The target is the curli fiber surface-exposed nucleator CsgB, from Pseudomonadaceae.

Target sequence: MTVIAMRSSASSLAARLALMMGLAAPAFAADLMETGDLGAAPAAQRDAAILQVGAGNQALIEQRGTALRGYIAQSGAAQEARLLQEGNDLSAVILQAGYGNVASIEQVGSDNRADIRQFGVQGDARIEQYGSGLSSRIVQYGNNQHTVVRQYR

Starting minibinder sequence: NLVEIEVFYDWPDDDEEHVSPPIIIVVLLDSGDIVTIIIEIVKQRDGTADVTITVLRNGNRREFRFTLTRDQRRIRITIEGNRLTITVG

Folding the sequences together gives this model.
Amino acid sequence: MTVIAMRSSASSLAARLALMMGLAAPAFAADLMETGDLGAAPAAQRDAAILQVGAGNQALIEQRGTALRGYIAQSGAAQEARLLQEGNDLSAVILQAGYGNVASIEQVGSDNRADIRQFGVQGDARIEQYGSGLSSRIVQYGNNQHTVVRQYR
Amino acid sequence: NLVEIEVFYDWPDDDEEHVSPPIIIVVLLDSGDIVTIIIEIVKQRDGTADVTITVLRNGNRREFRFTLTRDQRRIRITIEGNRLTITVG
Repeated sequence: MTVIAMRSSASSLAARLALMMGLAAPAFAADLMETGDLGAAPAAQRDAAILQVGAGNQALIEQRGTALRGYIAQSGAAQEARLLQEGNDLSAVILQAGYGNVASIEQVGSDNRADIRQFGVQGDARIEQYGSGLSSRIVQYGNNQHTVVRQYR
Repeated sequence: NLVEIEVFYDWPDDDEEHVSPPIIIVVLLDSGDIVTIIIEIVKQRDGTADVTITVLRNGNRREFRFTLTRDQRRIRITIEGNRLTITVG
């Protein structure tokens, strides 16, 4: 069964409504990455989704390669998110709830996973992965927090 | 096989105590180990900041506590193999 059937259900609508409120979004996105449900699709698939609630939020997803999954969800205002994926079997999620948060994920290689979650004001979070078999996550709850994770293999 | 983590916090320049919610970083190492790093910061009234870094790896918990001066705003954590290095600046 494809993910498309889940999107049309009442439970899919309830999950999207909870995302707009910002309380369940981290758990929902984490479950999607950890379960790998979207990974059942054909290997050549690129899958990208952007959900924005509020004003002045900016999101960009760039994908080059195969078996790529990139998701951005923003709730609030004046937030910026960028996902850059180049290679194979790459998965990335950015969740932002608040004001003025900036997040970026850059993945180059294969079999890499990255997850950024920001809840606050003026947070800056960055994950850079160069190589294969890399995985990291950043969770920021406070204000004016700046975090960079770089992984090489 | 290198992981570099850099955390910078820009506290308000005031004479109040500020308790920051934690920053949580989770990384997967070449060994297959999952390392969880939890950074907790309390800015004091005198402008210094008390830092607690908790590192969880393979069911083991290590805790590092130190104080940042008013001029130190960066925490760098480097993981290379079995070596974890924490520096401040």

Every structure and change in binding described here is a computed prediction, not a laboratory measurement.

## Trial 1: Position 28

Does L28->M in the binder reduce predicted binding? Yes, it does. In the binder's third strand, L28 makes a backbone hydrogen bond with target S135 and rests against it. With the more flexible methionine, no reliable bound arrangement emerges, so the cause is unclear. The starting design remains the template, the best design so far, on which each trial builds.

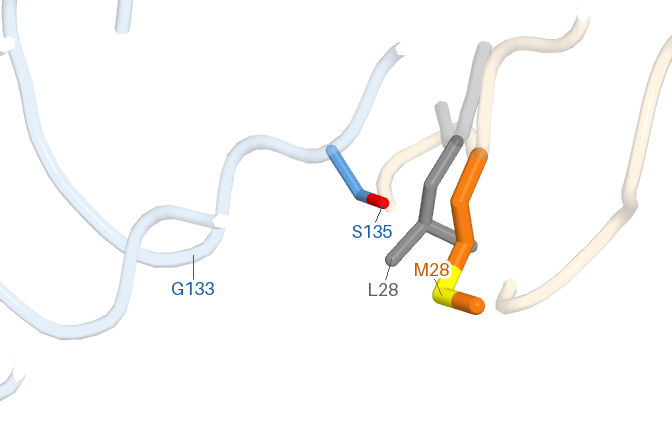
L28->M near target G133 and S135, with the old side chain gray, the new one orange and target residues blue. These views use one predicted model apiece and draw its polar contacts as dashes; the text follows the consensus of the predictions, so the two can differ.

## Trial 2: Positions 7 and 27

Would dropping V7->I + V27->E mean missing a better binder? No, predicted binding declines, and the template stays. Binder V7, in the first strand, lies against target T147, and binder V27, in the third, against target S136. The variant cannot be placed with confidence, and neither the added bulk nor the new charge can be blamed alone.

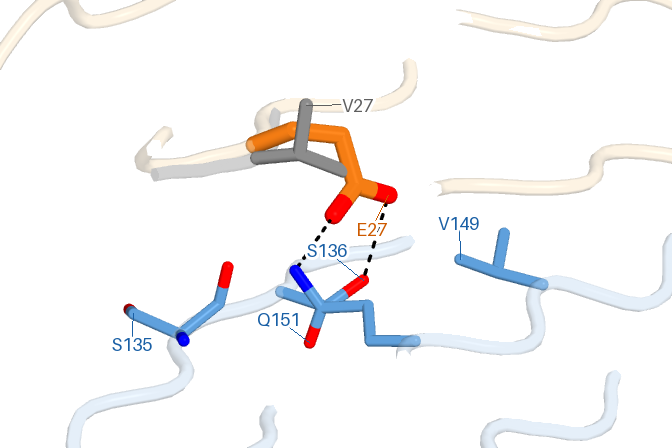
V27->E near target S135, S136, V149 and Q151.

## Trial 3: Positions 1 and 89

Is the N1->E + G89->R variant expected to bind worse? No, far better, and it becomes the template. Binder N1 only grazes target Y152 and R153, whereas the negative glutamate forms a salt bridge with that arginine. Binder position 89 has no stable target contact before or after. The salt bridge is the likelier explanation, but neither swap is tested alone.

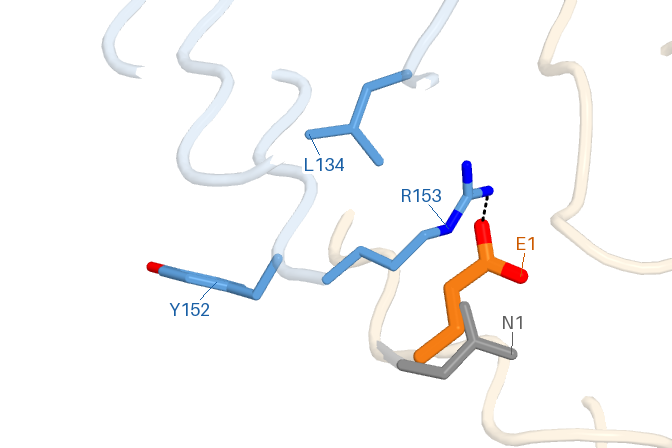
N1->E near target L134, Y152 and R153.

## Trial 4: Position 7

For predicted binding, is V7->L an upgrade or a downgrade? Neither; it is a sideways move. Leucine sits against target T147 as valine does, and binder I25 picks up a contact with target V149. The larger side chain seems to fit without helping, so the template keeps valine.

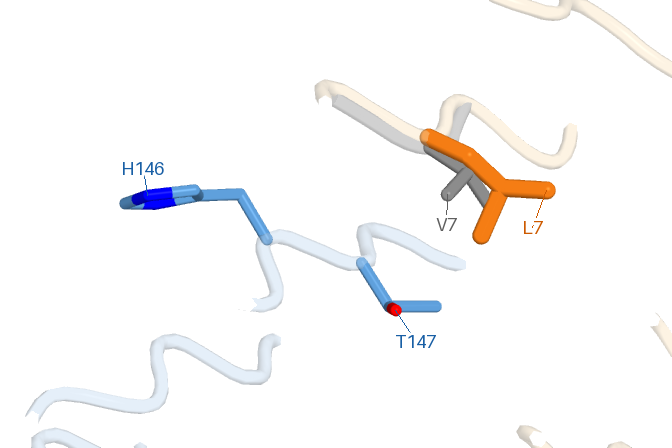
V7->L beside target H146 and T147.

## Trial 5: Positions 3 and 7

Does V3->I + V7->I reduce modelled binding? Yes, and both swaps are left behind. Binder position 3 still meets target Q151, and binder I25 reaches target V149, but position 7 now only skims target H146 and T147. Both variants containing I7 fare worse, suggesting that its shape suits this spot less well than valine or leucine, though it is never tested alone.

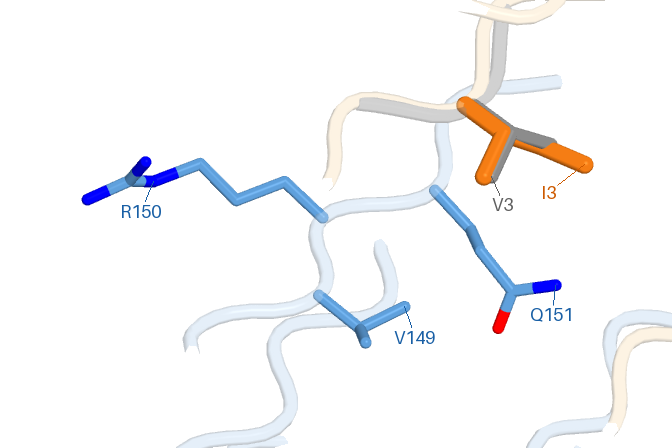
V3->I beside target V149, R150 and Q151.

## Trial 6: Position 5

Would passing over I5->M cost us a better binder? No, it is predicted to bind about the same. Either hydrophobic side chain covers target V149 from the binder's first strand. Binder I23 and I25 add contacts with target T147 and V149, respectively, to no clear benefit. The template is unchanged.

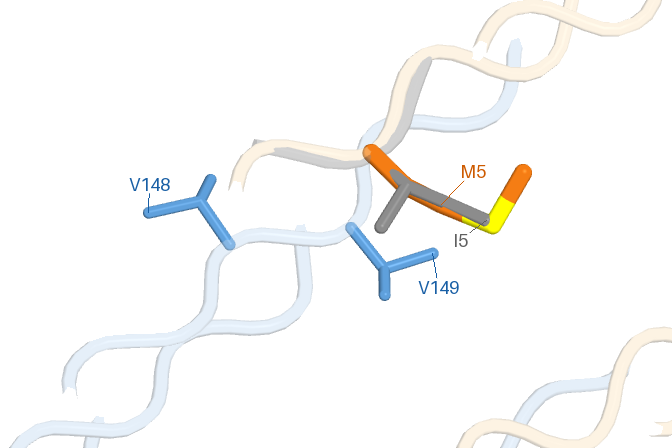
I5->M beside target V148 and V149.

## Trial 7: Position 2

Is the L2->M variant predicted to bind worse? No, about equally, so leucine stays. Both residues lean on target Y152 and share a backbone hydrogen bond with it. That bond needs no particular side chain, and methionine apparently offers the tyrosine a comparable nonpolar surface.

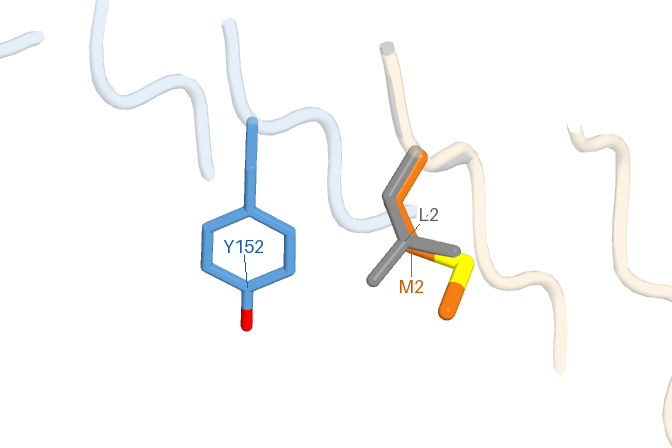
L2->M beside target Y152.

## Trial 8: Positions 2 and 5

Is L2->M + I5->A an upgrade or a downgrade? Neither, by the prediction, and the template stands. Binder M2 keeps its backbone bond to target Y152 but stops packing there, while the small A5 hardly reaches target V148 and V149.

Elsewhere, binder E4 gains a salt bridge with target R150, and binder I23 meets target T147. Binder D10 trades its backbone bond to target N144 for packing, and binder Y9 no longer rests on target Q145. These gains and losses may cancel.

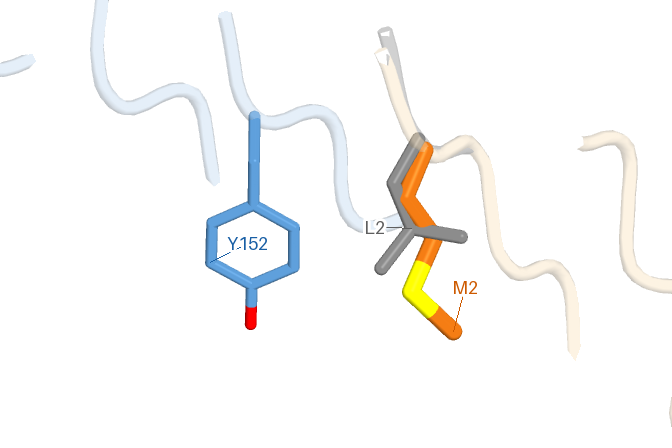
L2->M, one of the paired swaps, beside target Y152.

## Trial 9: Position 26

Does V26->I weaken computed binding? No, binding holds. The binder's backbone bond to target R137 persists, and the larger isoleucine also presses against that arginine. The extra contact seems to be worth little, and valine stays.

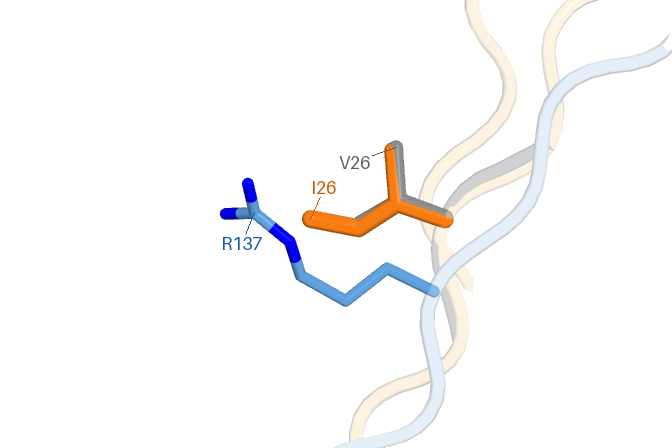
V26->I beside target R137.

## Trial 10: Position 27

Would discarding V27->I mean missing a better binder? Yes, it is predicted to bind better, and it joins the template. Going into this trial, binder V27 only brushes target S135, S136 and Q151. Isoleucine lightly touches target V149 as well, and binder I25 settles against that same valine. Fuller hydrophobic packing may help, but the I25 contact also appears in variants that do not improve, so the explanation is incomplete.

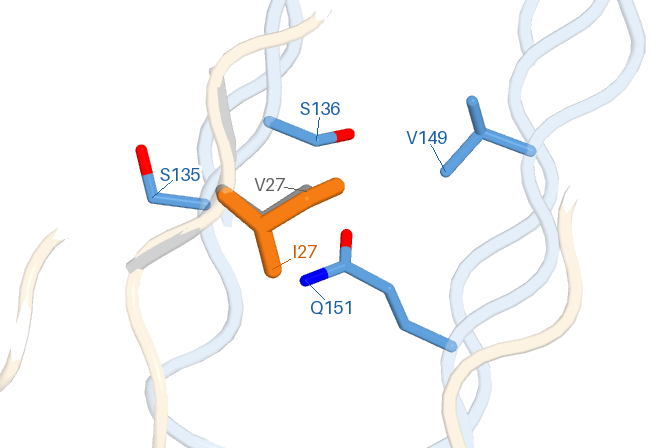
V27->I near target S135, S136, V149 and Q151.

## Trial 11: Position 9

Should we expect the Y9->I variant to bind worse? No, better, and the swap is carried forward. In the binder's first strand, Y9 lies against target Q145 and hydrogen-bonds to it. Isoleucine gives up the bond but nestles against both target N144 and Q145. Its fit may outweigh a hydrogen bond for which water can compete.

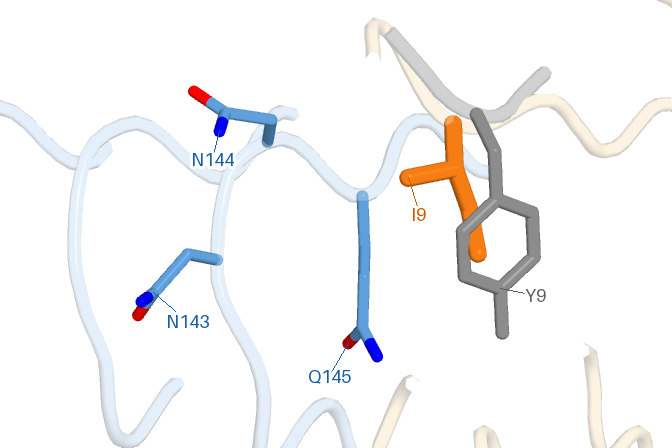
Y9->I beside target N143, N144 and Q145.

## Trial 12: Position 22

For modelled binding, is P22->L an upgrade or a downgrade? A downgrade, so proline stays. In a binder loop, P22 makes only glancing contact around target Y141. Leucine, which has the backbone NH that proline lacks, packs against Y141 and forms a backbone bond with it. Binder D30 also gains a salt bridge with target R153.

However, binder I9 loses its packing on target N144 and Q145, and binder S20 loses its hydrogen bond to Q145. Proline's rigidity may hold the loop in a shape that supports those contacts.

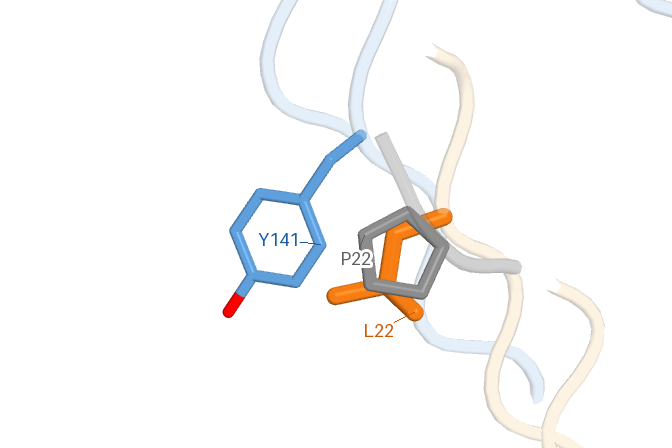
P22->L beside target Y141.

## Trial 13: Position 25

Does I25->Q reduce predicted binding? Yes, sharply, and the template keeps isoleucine. Both residues contact target T147. Binder I9 slips off target N144, while binder V26 gains packing with target R137 and binder D30 a salt bridge with target R153. These shifts hardly explain so large a drop. A plausible cause is that the polar amide gives up water in a sheltered spot without finding new partners.

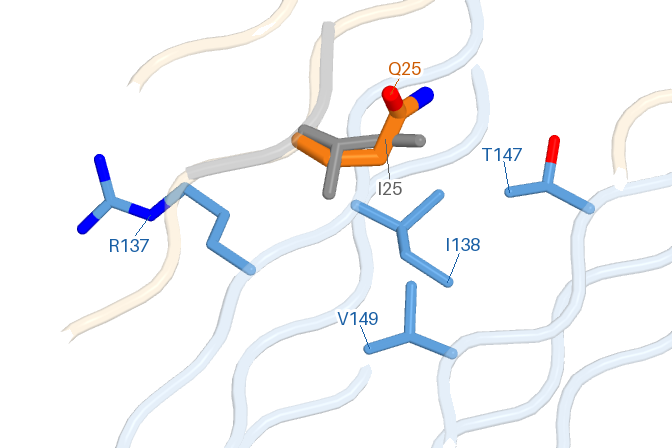
I25->Q among target R137, I138, T147 and V149.

## Trial 14: Position 26

Would leaving out V26->M lose us a better binder? No, computed binding is about the same, and valine stays. Like isoleucine, methionine keeps the backbone bond to target R137 and adds packing against it. The salt bridge from binder D30 to target R153 appears too, with no evident benefit.

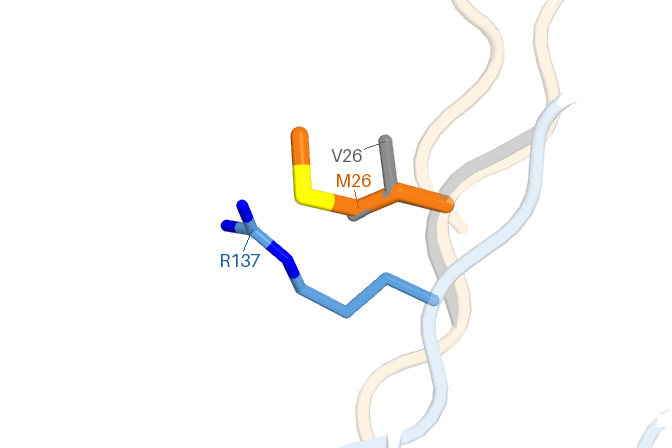
V26->M beside target R137.

## Trial 15: Position 25

Is the I25->D variant predicted to bind worse? Yes, far worse, and it is set aside. Binder I25 rests on target T147, but the variant adopts a different pose, where D25 touches target M6 and forms a salt bridge with target R117. As with glutamine, the original site seems to disfavor a polar side chain, and burying a charge is generally costly.

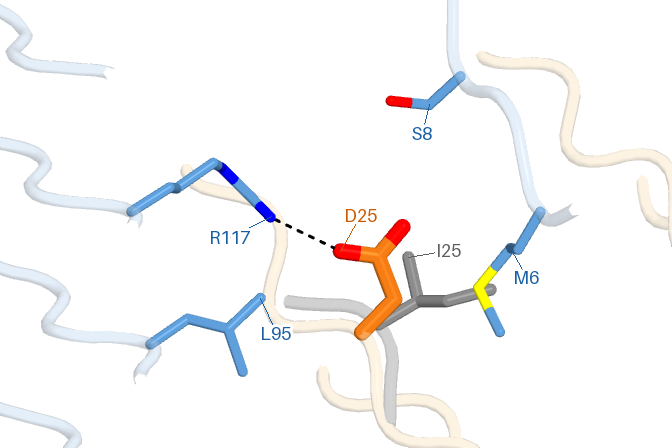
I25->D near target M6, S8, L95 and R117, with the old binder laid onto the new pose.

## Trial 16: Position 4

Is E4->Y a predicted upgrade or a downgrade? Neither, so glutamate stays. The binder's backbone bond to target R150 survives, and tyrosine adds packing against the arginine. Aromatic rings often pair well with arginine, but here that brings no clear gain.

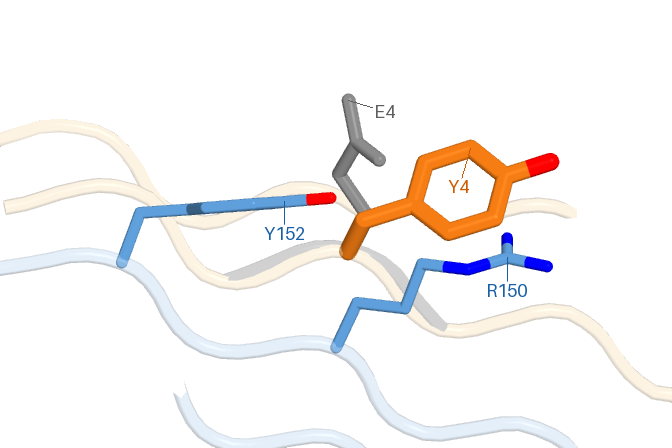
E4->Y beside target R150 and Y152.

## Trial 17: Position 4

Does E4->D reduce expected binding? No, it holds, and the template is unchanged. The shorter aspartate keeps the backbone bond to target R150 and adds a salt bridge with it. Binder D30 also pairs with target R153, while binder I9 loses its packing on target N144. Water may blunt the new charge pairs, or the lost contact may offset them.

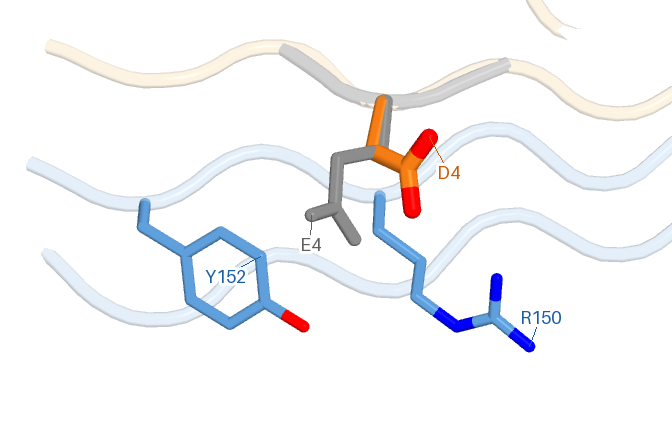
E4->D beside target R150 and Y152.

## What the target wants

The best design carries N1->E + Y9->I + V27->I + G89->R and is predicted to bind far better than the start, with a confidently modelled interface.

Final sequence: ELVEIEVFIDWPDDDEEHVSPPIIIVILLDSGDIVTIIIEIVKQRDGTADVTITVLRNGNRREFRFTLTRDQRRIRITIEGNRLTITVR

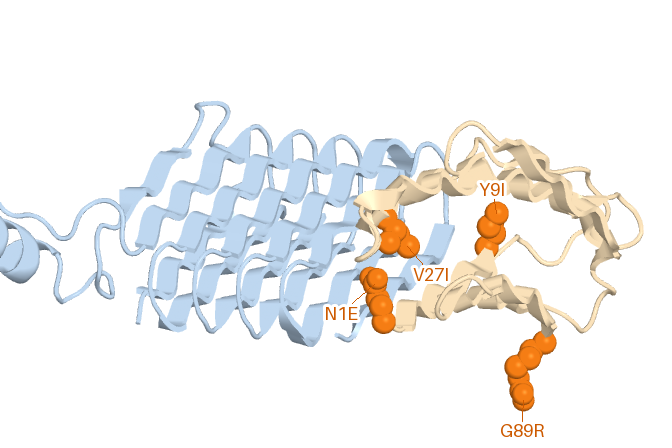
The final complex, with the target pale blue, the binder pale orange and side chains that differ from the start as orange spheres.

The predictions favor a binder that pairs backbone to backbone with two target strands. Binder positions 2, 4, 6 and 8 bond to target Y152, R150, V148 and H146, and binder positions 24, 26 and 28 to target V139, R137 and S135. Binder positions 2, 4 and 26 tolerate the swaps tried, whereas 28 favors leucine over methionine.

Between these bonds, the favored binder side chains are aliphatic: valine or leucine at 7, and isoleucine at 9, at 27 and above all at 25, against target T147. Position 5 is more forgiving. Glutamate at binder position 1, near target R153, is favored too, though tested only alongside R89.

The predictions argue against polar or charged residues at binder position 25, leucine in place of P22 and, less certainly, I7 or E27. Added contacts with target R137 or R150 bring no clear predicted gain.